# Designing a minibinder for a DinB-like protein

The target is a bacterial DinB-like domain-containing protein.

Target sequence: MINRRPASGKWSAHENLAHLARIHEIYLERIRRILSEERPQLPRYTAEDDPEWPQWVRMSTEEVVQRLMALRDELVRVVTPLSLDRLNRIGVHSALGGMTIPEWIEFFLLHEAHHLYAAMQRARDG

Starting binder sequence: MKFESNKDLVKLYRAVYPDDEDDFEEIYEIIEQADEDLSVTTEERIEDIEIMIKAVVDGDSETFDAVFEIFAGRPIKGYELRRNR

Predicted complex (target, then binder):
Amino acid sequence: MINRRPASGKWSAHENLAHLARIHEIYLERIRRILSEERPQLPRYTAEDDPEWPQWVRMSTEEVVQRLMALRDELVRVVTPLSLDRLNRIGVHSALGGMTIPEWIEFFLLHEAHHLYAAMQRARDG
Amino acid sequence: MKFESNKDLVKLYRAVYPDDEDDFEEIYEIIEQADEDLSVTTEERIEDIEIMIKAVVDGDSETFDAVFEIFAGRPIKGYELRRNR
């Protein structure tokens, strides 16, 4: 029942995982821009406005998870070797203002925890 | 540094996602209540999320809950990514 939405209309467990996989492509782009541009303005991401979102929803959960894990590995490969000076570079979030790479990473981790909690709740309900 | 703990991060997160869904409020309350001072790296927190992803896929709610509580209780004072040390 991982694909079933609850009666409330909330995202399914699959949709939460698909969102995390898709947004990791955005996370990588954000980090790469922080490393190559000075204080880049990093726009908000909304799945409902994303023309690629339907493709991710249609993928199998297995493929979504494989891509999520690969994208997470790539993010780790990009950030792990960074010197302190590179880690202190700033990207600007439209709502939160300037953040360093470690601050962006911790924000990403909280966002993941939120959607994983939601996904786990949906799996329990089903 | 913009924030020094999970509580600071949650305040910022709420500013971006001012959602009143039970899932949001429940996760915020867990994180705010579990703010313990542990010495951990961001890399360790990245690994905790990976364990939670696998637990969701496997339907392993016991592992998920245990790791989520550890994740929520870890401070984010400073940053430190594992380097060849």

Every structure and binding change here is computed by a model that evaluates predicted interfaces, and none is measured.

Step 1. Should M1R+F71V bind worse than the starting binder, our first incumbent? Binder Met1 rests against target Glu103, and Phe71 against target Leu109 and Ala113. Prediction: yes, worse. Arg1 finds no lasting partner and Val71 only grazes Ala113. Valine is probably too short for this hydrophobic patch, though either substitution could be responsible.

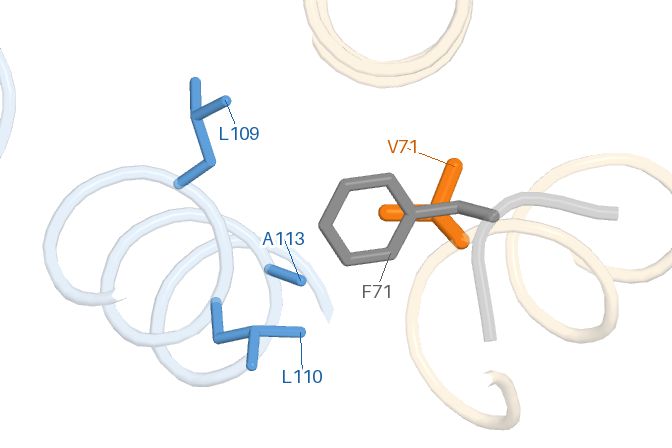
F71V beside target Leu109, Leu110 and Ala113, with the old side chain gray, the new one orange and target residues blue. These views use one predicted model apiece and draw its polar contacts as dashes; the text counts only contacts that most of the models share.

Step 2. Is there any binding benefit from K2R+F24I? The backbone of binder Lys2 hydrogen-bonds to target Glu103, while Phe24, in helix 2, lies against target His114. Prediction: yes, a benefit, and this becomes the incumbent. Both contacts survive, and Arg2 adds a hydrogen bond to the target's Gly98 backbone. Binder Tyr17 and Asp22 gain hydrogen bonds to target His111 and His114, and Asp23 meets target Tyr117. The smaller isoleucine may let helix 2 settle closer.

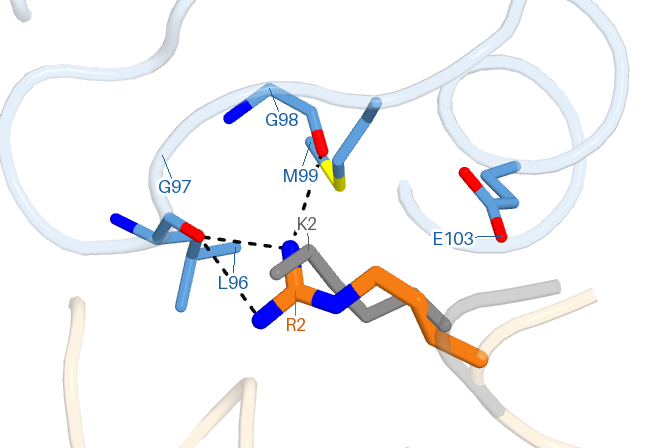
K2R near target Gly98, Met99 and Glu103.

Step 3. What is the expected effect of R2K+T42R? Binder Arg2 bonds to target Gly98 and Glu103, and Thr42, in helix 3, hydrogen-bonds to target Glu106. Prediction: diminished binding. Arg42 forms a salt bridge with Glu106 and touches target Ile105, but Lys2 loses both hydrogen bonds. That loss may outweigh the new charge pair.

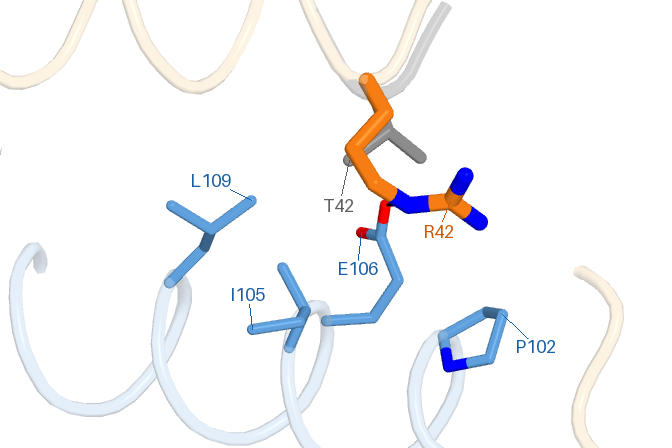
T42R near target Ile105 and Glu106.

Step 4. Does I24F+E50I weaken or strengthen binding? Binder Ile24 touches target His114, and Glu50 touches target Met69. Prediction: it weakens binding greatly. Both contacts remain and Phe24 also reaches target Ala118, but the hydrogen bonds from binder Tyr17 and Asp22 disappear. The added hydrophobic surface apparently fails to compensate.

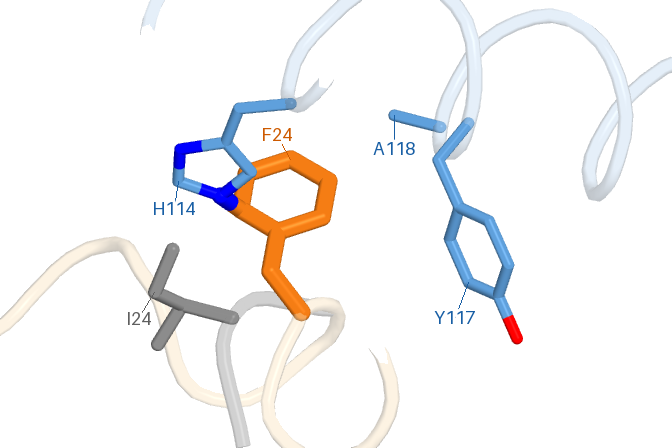
I24F with target His114, Tyr117 and Ala118.

Step 5. Should I24F alone, replacing the binder isoleucine against target His114, bind worse than the incumbent? Prediction: yes, worse. Phe24 still touches His114, but binder Asp22 loses its hold on target Lys10 and His114, and Asp23 leaves target Tyr117. The ring probably disturbs how its neighbours sit. The milder loss suggests that E50I added to the damage in step 4.

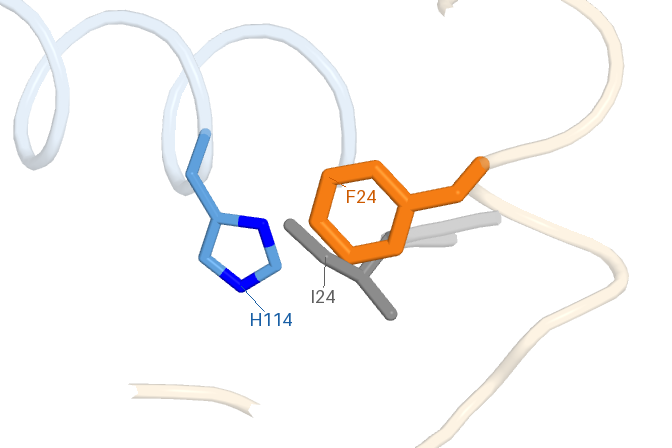
I24F beside target His114.

Step 6. Does T42R alone offer any benefit? Binder Thr42 touches and hydrogen-bonds to target Glu106. Prediction: no benefit, no harm, so the incumbent stays. Arg42 again pairs with Glu106 and touches target Ile105, while binder Tyr79 loses its contacts with target Leu87 and Pro102. The trade looks even, which points to R2K as the likely liability in step 3.

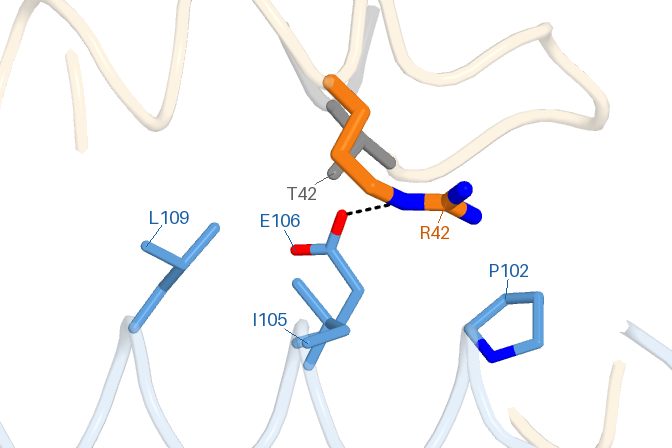
T42R among target Pro102, Ile105, Glu106 and Leu109.

Step 7. What should D22H do to binding? Binder Asp22 touches target Lys10, hydrogen-bonds to the target's Trp11 backbone, and bonds through its own backbone to target His114. Prediction: diminish it. His22 only brushes Lys10 and His114, and binder Asp23 loses target Tyr117 and Ala118. A small carboxylate likely suits a site beside lysine better than a mostly neutral ring.

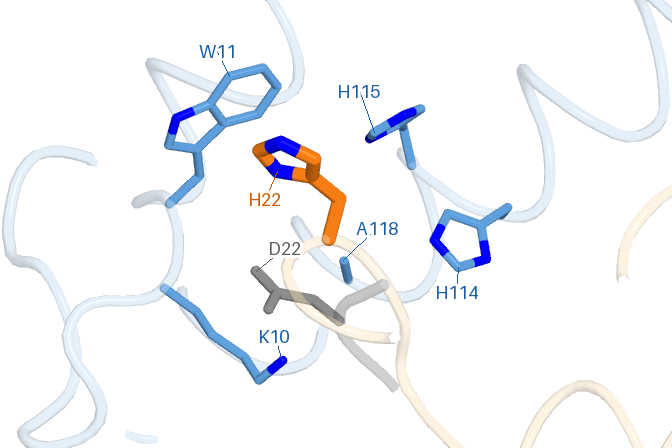
D22H near target Lys10, Trp11 and His114.

Step 8. Is binding weaker or stronger with L9M+F64M? Binder Leu9, in helix 1, nestles against target Glu106, Phe107 and Leu110. Phe64, in helix 4, covers target Leu116, Tyr117 and Met120. Prediction: far weaker. The model cannot place this binder reliably, so its contacts are unknown. Flexible methionines may fill these sites poorly, but neither substitution can be singled out.

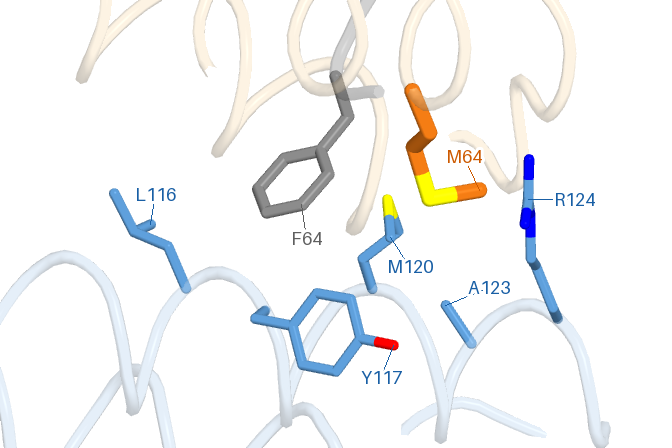
F64M near target Leu116, Tyr117 and Met120.

Step 9. Should T42H fall behind the incumbent, whose Thr42 hydrogen-bonds to target Glu106? Prediction: yes, it binds worse. His42 keeps that bond, yet the distant binder residues Tyr17 and Asp22 lose theirs to target His111 and His114. The local contacts do not explain the result.

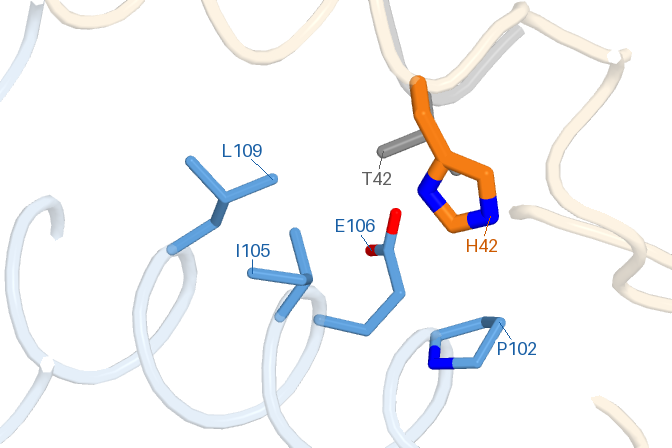
T42H near target Ile105 and Glu106.

Step 10. Is anything gained from V10Q+E26Y? Binder Val10 sits at the fringe of target Leu110, and Glu26 leans on target Tyr117. Prediction: no, the pair is a liability. Gln10 has no consistent target contact, and Tyr26 simply keeps Tyr117. Binder Ile27 loses Tyr117, and Asp22 loses target Lys10 and His114. The ring may displace its neighbours, though its effect is not isolated.

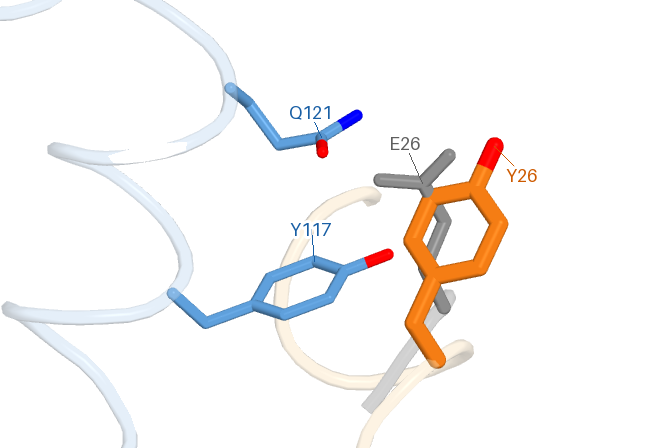
E26Y beside target Tyr117 and Gln121.

Step 11. How is I27T expected to affect binding? Binder Ile27 lies against target His114 and Tyr117. Prediction: binding diminishes. Thr27 gains a hydrogen bond to His114 but gives up Tyr117, and binder Tyr17 and Asp22 lose their hydrogen bonds to target His111 and His114. Nonpolar coverage of the two rings seems worth more than one new polar contact.

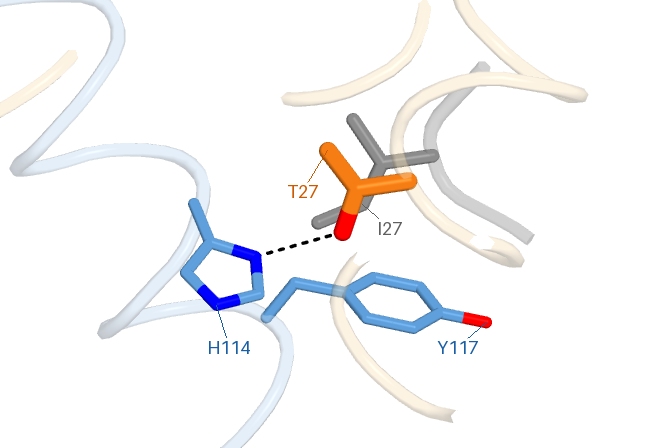
I27T with target His114 and Tyr117.

Step 12. Does I49L loosen or tighten binding? Binder Ile49, in helix 3, fits among target Arg72, Glu112, Ala113 and Leu116. Prediction: it loosens it. Leu49 exchanges Arg72 for target Leu109, and binder Ile46 loses its backbone bond to Arg72 and its contact with target Val76. Binder Glu50 gains a salt bridge to Arg72 but nears the like-charged target Asp73. Moving the side-chain branch probably shifts the helix.

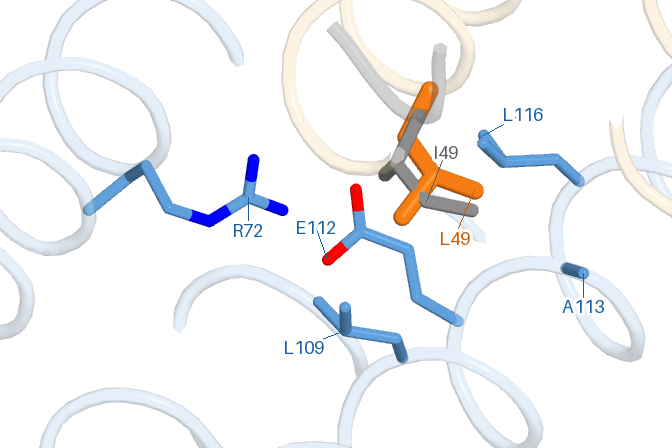
I49L among target Arg72, Leu109, Glu112, Ala113 and Leu116.

Step 13. Should V16T+E50K bind worse than the incumbent? Binder Val16 contacts target His93, Leu96 and Phe107, with a backbone bond to target Arg44. Glu50 touches target Met69. Prediction: yes, far worse. Lys50 gains a salt bridge to target Asp73, but Thr16 loses Leu96 and binder Ile53 loses target Arg72. A hydroxyl in a largely nonpolar site, or lysine near Arg72, could be the cause.

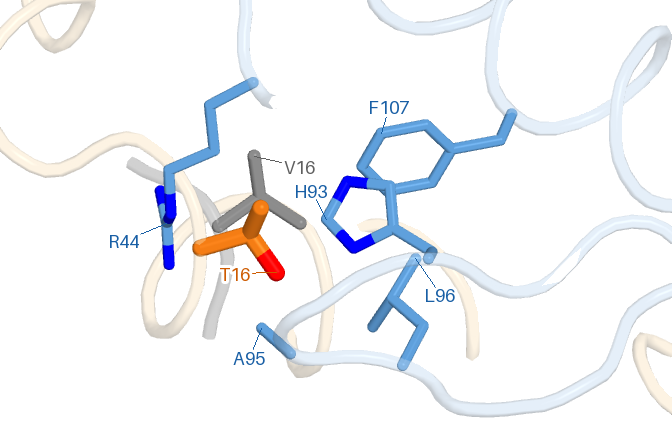
V16T near target Arg44, His93, Leu96 and Phe107.

Step 14. Does D23F bring any benefit? Binder Asp23 forms salt bridges with target Lys10 and Arg122 and touches target Tyr117 and Ala118. Prediction: yes, a benefit, making this the incumbent. Phe23 spreads across target Leu110, Ala113, His114 and Tyr117, and binder Asp20 gains a hydrogen bond to His114. Covering that surface apparently outweighs losing the salt bridges and the bonds from binder Tyr17 and Asp22 to target His111 and His114.

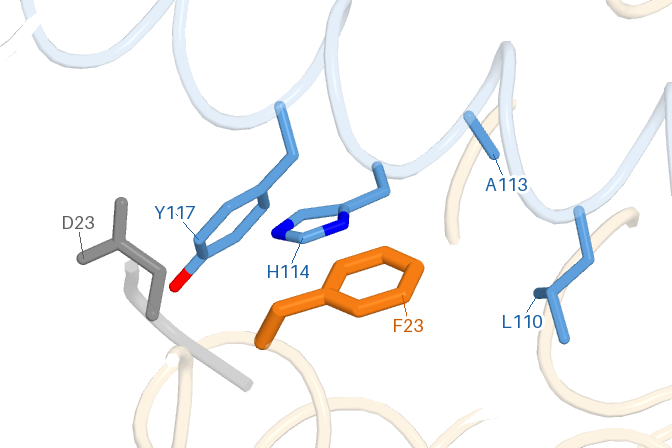
D23F with target Leu110, Ala113, His114 and Tyr117, the old binder laid onto the new pose.

Step 15. What effect should F23W+R45F have? Binder Phe23 covers target Leu110, Ala113, His114 and Tyr117, while Arg45 forms a salt bridge with target Glu106. Prediction: greatly diminished binding. Trp23 retains only His114, Phe45 trades the bridge for contact with target Leu109, and binder Leu9 loses target Glu106 and Phe107. Tryptophan may be too bulky, and the missing charge pair may also matter.

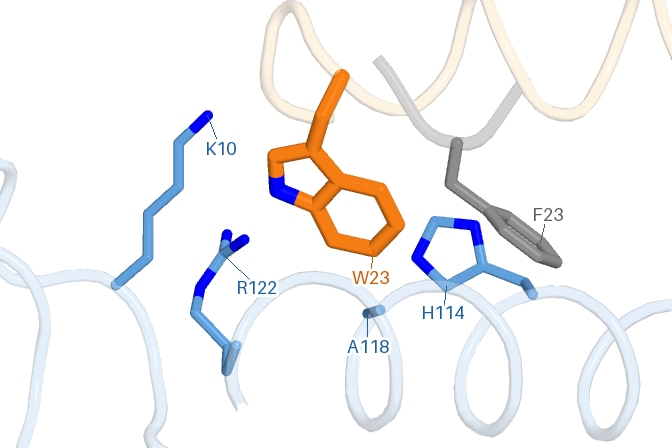
F23W near target Lys10, His114, Ala118 and Arg122, the old binder laid onto the new pose.

Step 16. Does D65P+F68H weaken or strengthen binding? In binder helix 4, Asp65 forms a salt bridge with target Arg124, and Phe68 rests on target Tyr117. Prediction: it weakens binding greatly, and no trustworthy pose emerges. Proline removes the charge and can distort a helix, while histidine makes a nonpolar contact more polar. Either could contribute.

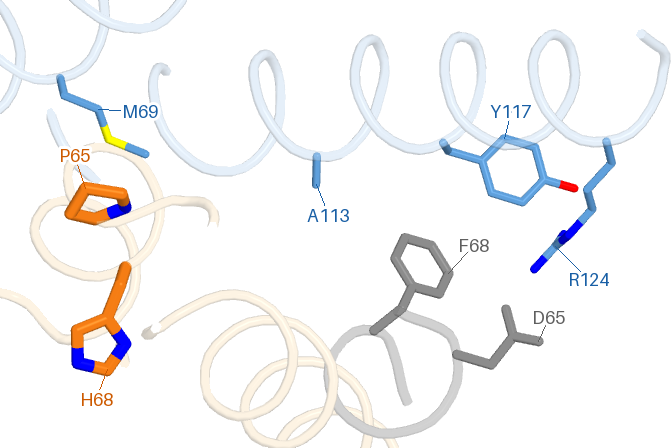
D65P+F68H near target Tyr117 and Arg124, the variant laid onto the earlier design's pose.

The best design is the step 14 incumbent, carrying K2R+D23F+F24I. It has a confidently modelled interface and is predicted to bind far better than the start.

Final binder sequence: MRFESNKDLVKLYRAVYPDDEDFIEEIYEIIEQADEDLSVTTEERIEDIEIMIKAVVDGDSETFDAVFEIFAGRPIKGYELRRNR

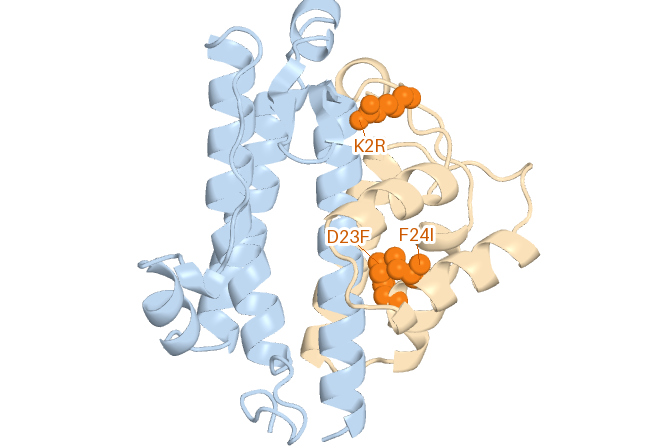
The final complex, with the target pale blue, the binder pale orange and the side chains that differ from the start as orange spheres.

So what does this target want? The predictions favor well-fitted hydrophobic side chains along its helix from Phe107 to Met120. Binder Leu9, Tyr13, Phe23, Ile49, Phe64, Phe68 and Phe71 cover that stretch, with single substitutions supporting phenylalanine at 23 and isoleucine at 49. Binder Val16 covers target Leu96 and Phe107, while Ile46, Ile53 and Val56 extend the nonpolar face of helix 3. Isoleucine is also favored at binder positions 24 and 27, although both were tested before Phe23 arrived and neither contacts the target in the final model.

Polar contacts complete the favored design: binder Arg2 with target Glu103, Tyr13 and Asp20 with target His114, Thr42 and Arg45 with target Glu106, and Asp65 with target Arg124. Binder position 42 tolerates arginine.

The predictions argue against histidine at binder positions 22 and 42, threonine at 27, phenylalanine at 24 and leucine at 49. Replacing binder Glu50 or the helix 4 phenylalanines also looks risky, though that evidence comes only from paired substitutions. Above all, they discourage giving up snug nonpolar packing for one more hydrogen bond or salt bridge.